Nanobody variants against 3-hydroxyanthranilate 3,4-dioxygenase

The surface this nanobody covers on 3-hydroxyanthranilate 3,4-dioxygenase combines a helical stretch bearing aromatic and acidic side chains, proline-rich loops and the C-terminal tail. Every structure and every effect on binding described here is predicted by computation, not measured.

Target sequence: MLPAPLNLQAWIEEHRHLLKPPVGNKCIYDGDFIVMVVGGPNARTDFHWDEGPEWFYQLEGEMVLRVQEHPHGGPGAVRDIPIRAGEIFLLPPRVPHSPQRLPGSVGLVVERRRQAHEDDGLLWYCERCNHKLYEEFFHLRDIEQDFPPVFDRFYGSEERRTCKHCGHLNPRPARYDPQPDSLADIT

Starting binder sequence: EVQLVESGGGLVQPGGSLRLSCAASGFTLSSIPYIGWVRRAPGKGEELVARISPKSGITSYADSVKGRFTISADISKNTAYLQMNSLRVEDTAVYYCAKMSFSYFSGEITIDYWGQGTLVTVSS

Structure prediction before any mutation:
Amino acid sequence: MLPAPLNLQAWIEEHRHLLKPPVGNKCIYDGDFIVMVVGGPNARTDFHWDEGPEWFYQLEGEMVLRVQEHPHGGPGAVRDIPIRAGEIFLLPPRVPHSPQRLPGSVGLVVERRRQAHEDDGLLWYCERCNHKLYEEFFHLRDIEQDFPPVFDRFYGSEERRTCKHCGHLNPRPARYDPQPDSLADIT
Amino acid sequence: EVQLVESGGGLVQPGGSLRLSCAASGFTLSSIPYIGWVRRAPGKGEELVARISPKSGITSYADSVKGRFTISADISKNTAYLQMNSLRVEDTAVYYCAKMSFSYFSGEITIDYWGQGTLVTVSS
């Protein structure tokens, strides 16, 4: 039996509380195509690399997709691609990218399922000179299990956060540490 | 049902030591990205004291406790620990064990469950 069509606008209205921090996204289809609705703002400084293309459709507000056109980094390698409401963009495979999503923005992201031989990558570049600081490639099975150790290996190391090219110590994002201000809401 | 049961608090003199325990049930430590300790001192807000990734062993500490406190996890006992050495009066607080999740898309680590807490009093 085929499911009924999903009214995407109604779904967005029902789930707006998830389309902002701390959650930020919701996967609506998870099969051979992975379809996600993603909100803003976000506090990411990593670049993601995957072997499939990524399709973006900005539904509300704006985002900027930051890409590294030269994977080794350095001056002039970064390009900022604004994606405004009503616009679509197809990111080719194997391009390091970092979504910068504005408050109140809502986008649709479509990816294909990873093949068994395919890897994902996480990469960081110096905020001062854009030379690569660190990268790690791995077979992604579960975002919740596979991503945090990579973030810990990078952000937990002053050596890795120190740019070998310019000497700058890159800070970790303030929101990388948990904010305990919600303790009164948990019983 | 998720439960975190803290123990090991009490009264101790400055310079002393205590070891807090956090027994987890309803999930396994190996299934979550982080577990940690939050404290609430009298007249102050909440402070994240320490966290550990149970799978990788990678830790993070507040500056106020670095070098004095050590967080650890024993996956076989499903228990996290906070070894507190060289205790100061300023460490007086209720200490809560916290189960944490990670949101890649927002870039945030959040507390999704915490226990009832255990009181640590440091006084002469």

Numbering runs sequentially along each chain, without an antibody scheme. Every edit is made to the binder, and the template is the best design so far.

1. Problem: In CDR1, Tyr34 lies against target Pro148 and hydrogen-bonds to Asp152. In CDR3, Glu108 forms a salt bridge with target Arg175. What do Y34A and E108S do? Solution: Computed binding falls sharply, and the template stays. The variant has no reliable pose. Losing the ring, the charge pair or both may be responsible.

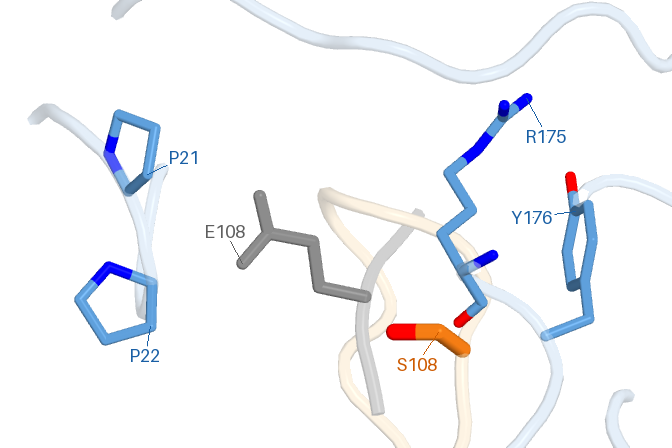
E108S near target Pro22 and Arg175, with the old side chain gray, the new one orange and target residues blue. The close-ups each come from a single predicted structure, whose polar contacts are dashed; the discussion ignores those that don't recur across predictions.

2. Problem: Y34W enlarges that same ring, while S106D replaces a CDR3 serine hydrogen-bonded to the backbone of target Pro22 and Ala43. How does the pair fare? Solution: It is predicted to be deleterious and is dropped. The binder shifts, Trp34 bonds to the backbone of target Glu144, and Asp106 only skims the loops. Extra bulk or the lost serine bonds could explain this.

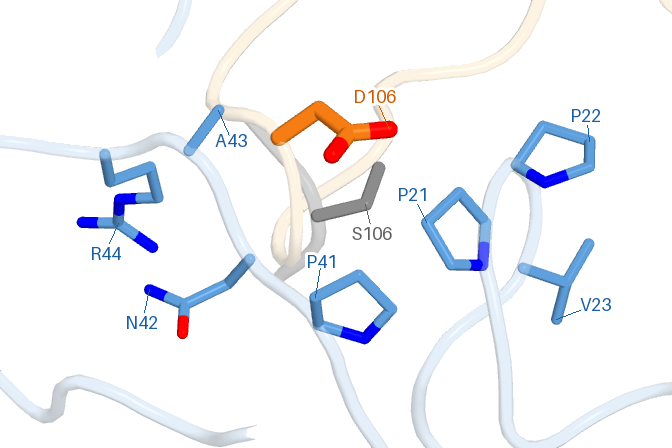
S106D beside target Pro22, Asn42 and Ala43.

3. Problem: Ile111 in CDR3 rests on Leu183 in the target's tail. Does I111L matter? Solution: The edit is predicted to be neutral, so isoleucine remains. Leucine meets target Pro178 and Pro180 instead, apparently trading one nonpolar contact for another.

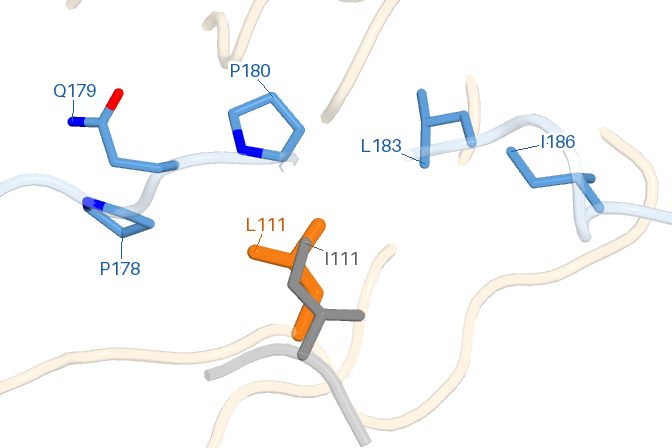
I111L near target Pro178, Pro180 and Leu183.

4. Problem: Binder Tyr34 contacts target Pro148 and Asp152, and Phe102 in CDR3 meets target Pro148 and Phe151. What follows from Y34K with F102L? Solution: The variant is predicted to bind much worse and is discarded. It cannot be placed with confidence, which suggests that a possible lysine-aspartate pair is no substitute for the aromatic packing.

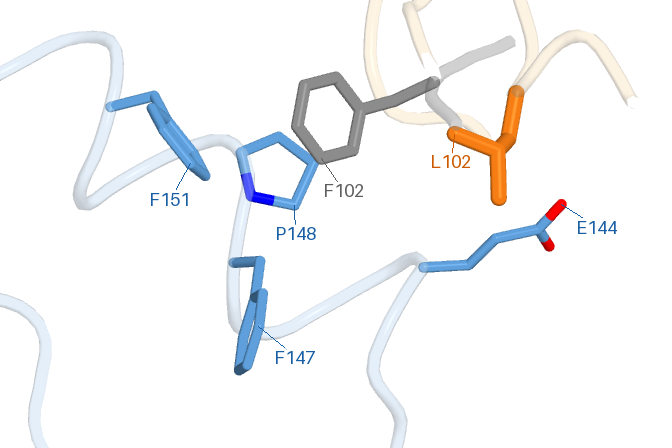
F102L, laid onto the template's pose, near target Phe147, Pro148 and Phe151.

5. Problem: Ser53 in CDR2 only grazes target Asp152. What is the effect of S53H? Solution: Computed binding goes up, and His53 joins the template. It hydrogen-bonds to the backbone of target Gln145 and leans on Pro149. The polar ring probably spans a gap that serine cannot, though CDR1 and CDR3 contacts also rearrange.

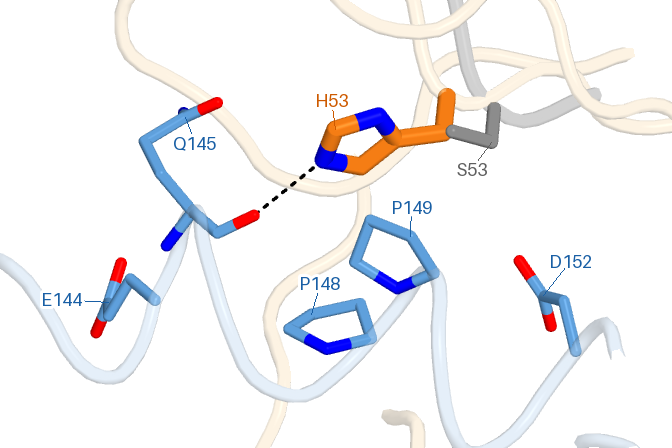
S53H beside target Gln145, Pro149 and Asp152.

6. Problem: Ile32 in CDR1 bonds through its backbone to target Gln145, and binder Tyr34 engages target Pro148 and Asp152. How do I32N and Y34M fare? Solution: They are predicted to be strongly deleterious, and neither is kept. Asn32 loses the bond, while Met34 retains only packing against target Pro148. A looser fit of CDR1 on the helix is the likely cost.

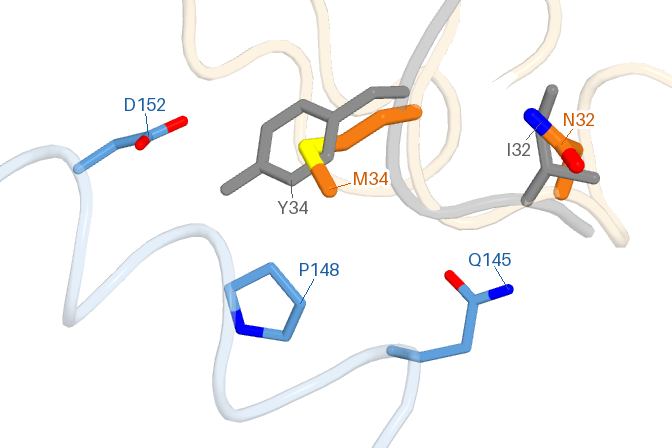
I32N and Y34M near target Gln145, Pro148 and Asp152.

7. Problem: Tyr104 in CDR3 now sits against target Ile143 and Phe147 and hydrogen-bonds to His48. What happens when Y104F removes its hydroxyl? Solution: Computed binding is about unchanged, and tyrosine stays. Phenylalanine touches the same side chains, so the ring seems to matter more than the hydroxyl.

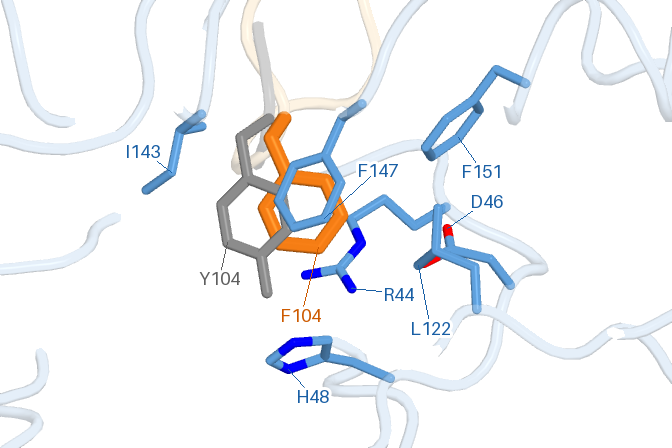
Y104F among target His48, Ile143 and Phe147.

8. Problem: The backbone of Ser30 in CDR1 bonds to target Gln145. Arg51 in CDR2 pairs with target Asp152 and contacts Tyr176. What do S30K and R51S do? Solution: Computed binding drops steeply, leaving the template unchanged. Lys30 keeps the backbone bond, but Ser51 has no lasting contact. That points to the missing arginine, although the edits are not tested apart.

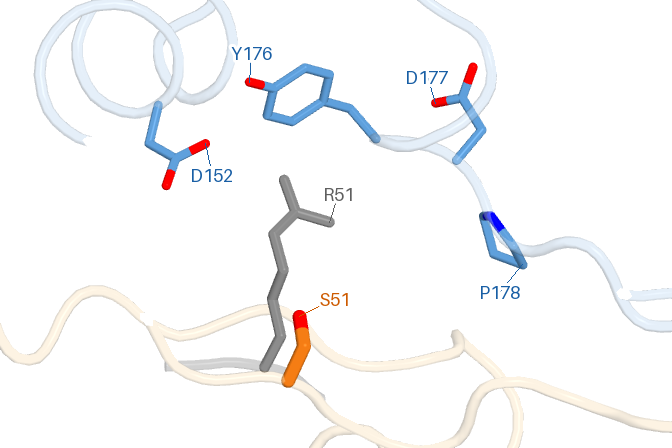
R51S near target Asp152, Tyr176 and Asp177.

9. Problem: In CDR3, Phe105 lies on target Gly24 and Val38, while Gly107 hardly reaches target Arg44, Phe151 and Tyr176. What comes of F105W with G107I? Solution: The pair is predicted to be beneficial, and both enter the template. Trp105 spreads onto target Val23, Asn25 and Gly39. Ile107 nestles among target Arg44, Phe151, Pro173 and Tyr176, plausibly filling a hollow, though either edit may contribute.

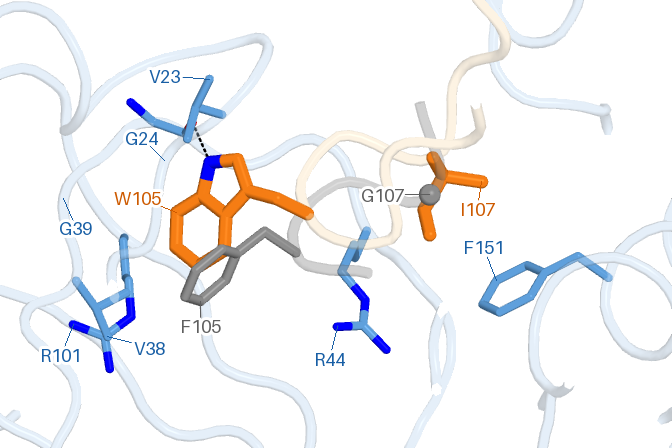
F105W and G107I near target Val23, Val38, Arg44 and Phe151.

10. Problem: Binder His53 bonds to target Gln145, and binder Ile107 sits by target Phe151 and Tyr176. What about H53F with I107G? Solution: This variant is predicted to bind far worse and is set aside. Phe53 touches target Gln145 and Pro149 without the hydrogen bond, and Gly107 gives up the packing. Both losses may count.

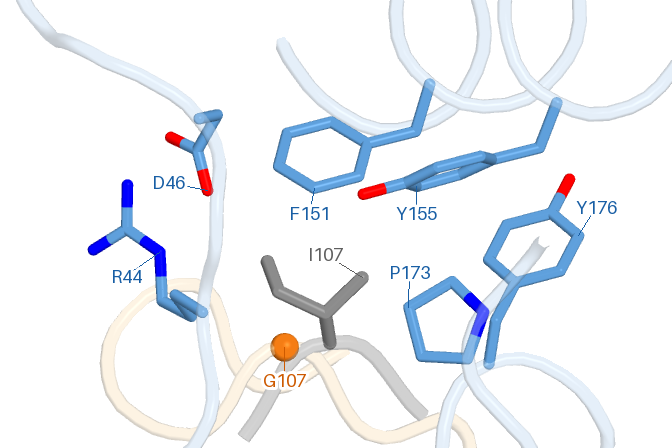
I107G among target Arg44, Phe151, Pro173 and Tyr176.

11. Problem: Ser56 in CDR2 just brushes target Pro149. How does S56R fare? Solution: Computed binding goes down, so serine is retained. Arg56 forms a salt bridge with target Asp146 and rests on Pro149. These seemingly favorable contacts do not explain the result.

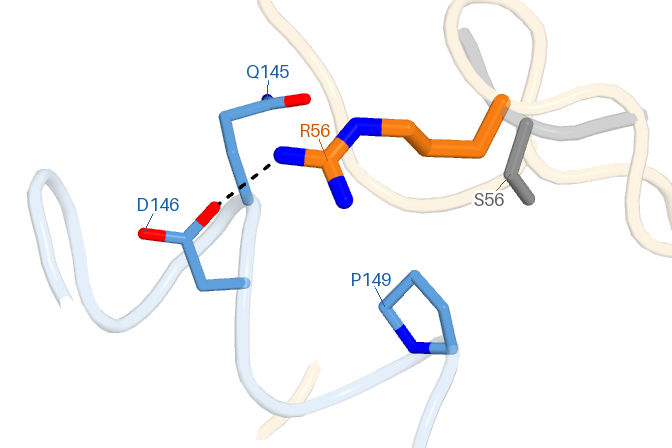
S56R beside target Asp146 and Pro149.

12. Problem: Binder Arg51 now pairs with target Asp152 and Asp177, close to the like-charged Arg172, while binder Ser56 is near target Pro149. What do R51Y and S56E bring? Solution: They are predicted to be highly deleterious and are dropped. Tyr51 finds no stable partner, and Glu56 meets target Pro149. Removing a positive charge and adding a negative one probably suits this acidic patch poorly.

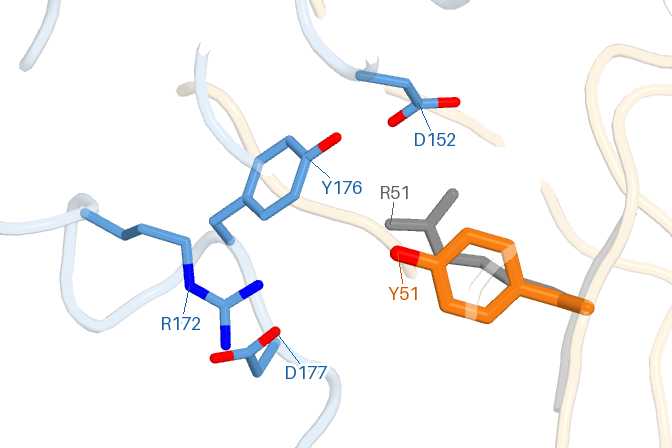
R51Y among target Asp152, Arg172 and Asp177.

13. Problem: Binder Tyr34 contacts target Pro148 and Asp152, and Ile58 in CDR2 covers target Pro149, Asp152 and Arg153. What follows from Y34E with I58A? Solution: Computed binding goes down greatly, and the template stands. No dependable pose emerges. Glutamate may repel target Asp152, and alanine would cover less of the helix.

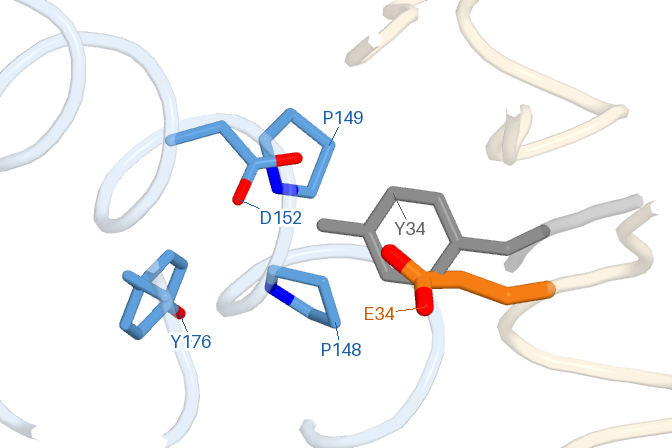
Y34E near target Pro148 and Asp152.

14. Problem: Pro33 and Tyr34 in CDR1 both press against target Pro148. How do P33S and Y34M fare together? Solution: The design is predicted to bind much worse and is not kept. Both new residues make only faint contact, suggesting that a small or flexible side chain fits here less snugly than the rings.

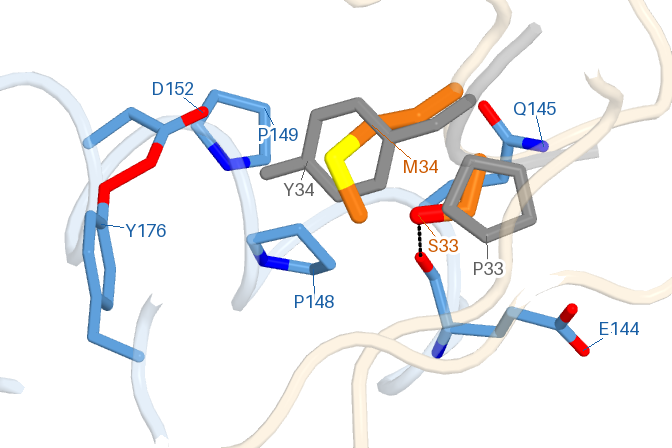
P33S and Y34M beside target Gln145, Pro148 and Asp152.

15. Problem: Binder Tyr34 hydrogen-bonds to target Pro148 and Asp152, and binder Trp105 covers the area around target Gly24 and Val38. What do Y34F and W105F do? Solution: The variant is predicted to bind better and becomes the template. Phe34 keeps the packing without the hydrogen bonds, so the hydroxyl appears dispensable. Phe105 lies along target Val38 to Asn42 and makes a backbone bond with Ala43, perhaps a closer fit. Neither edit can be credited alone.

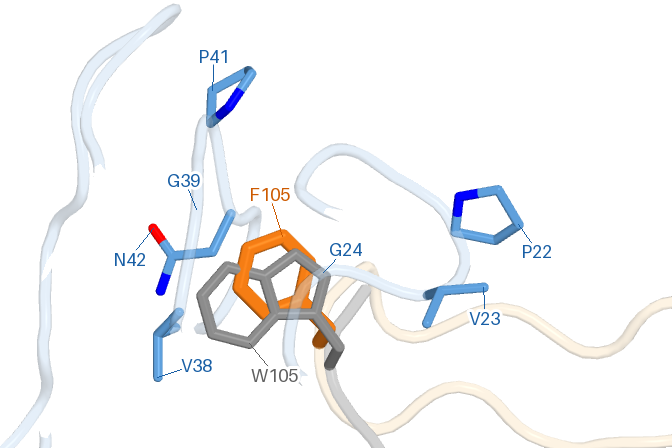
W105F among target Val23, Val38, Pro41 and Asn42.

16. Problem: Binder Ile32 bonds through its backbone to target Gln145, while binder Glu108 now only skirts target Pro22, Arg175 and Tyr176. What comes of I32S with E108Y? Solution: The pair is predicted to be strongly deleterious and is left out. Tyr108 gains contact with target Pro22 and Arg175, but Ser32 loses its bond, and CDR3 loses backbone bonds to target Ala43 and Tyr176. Those losses may outweigh the gain.

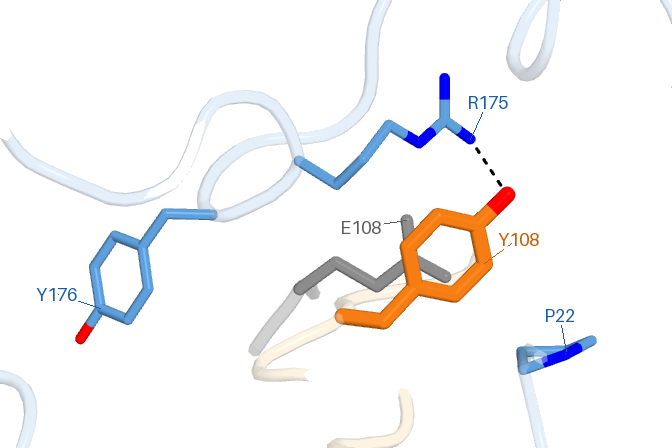
E108Y beside target Pro22, Arg175 and Tyr176.

17. Problem: Next to the loosely engaged binder Glu108, Ile109 pairs backbone to backbone with target Tyr176 and touches Pro178. How do E108L and I109E fare? Solution: Computed binding falls a long way, and the template is kept. Leu108 meets target Tyr176 and Asp177. Glu109 forms a salt bridge with target Arg175 but approaches Asp152, and binder Arg51 loses target Asp177. Charge repulsion and a displaced loop are plausible causes.

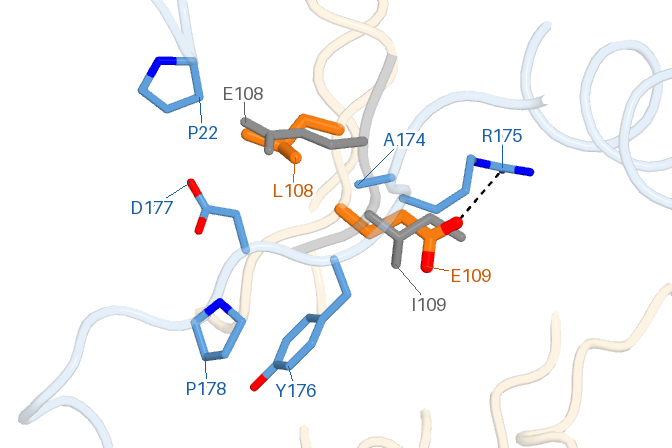
E108L and I109E near target Arg175, Tyr176 and Asp177.

The best design overall comes from trial 15. It differs from the start by Y34F, S53H and G107I and is predicted to bind far better, with a confidently modelled interface.

Its sequence: EVQLVESGGGLVQPGGSLRLSCAASGFTLSSIPFIGWVRRAPGKGEELVARIHPKSGITSYADSVKGRFTISADISKNTAYLQMNSLRVEDTAVYYCAKMSFSYFSIEITIDYWGQGTLVTVSS

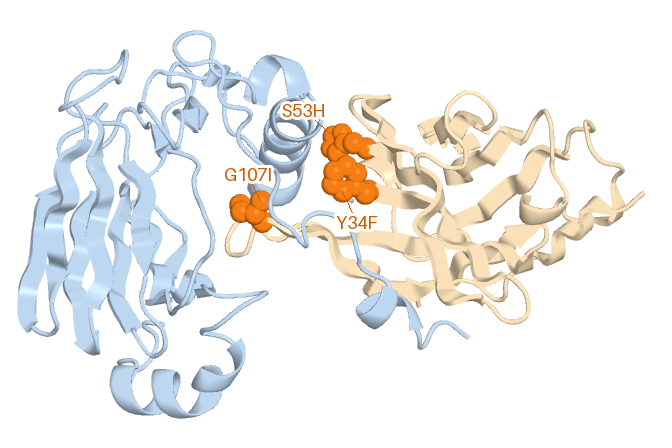
The whole complex, with the target pale blue, the binder pale orange and the side chains changed by Y34F, S53H and G107I as orange spheres.

Along the target's helical stretch from Gln145 to Arg153, the predictions favor a binder with a six-membered aromatic ring at 34, a hydrogen-bonding histidine at 53 and an arginine at 51 that reaches target Asp152 and Asp177. Binder Ile32, Pro33, Ile58 and Phe102 complete this face, though they are only tested in paired edits.

In CDR3 they favor aromatic rings at 104 and 105 and hydrophobic side chains at 107 and 109, with backbone bonds to target Ala43 and Tyr176 intact. Isoleucine or leucine serves at 111, where it joins framework residues such as Leu48 and Trp114 against the target's tail.

The predictions disfavor variants that lose the ring at 34, remove Arg51 or place an acid near target Asp152. A new salt bridge is no assurance of better computed binding, as S56R shows.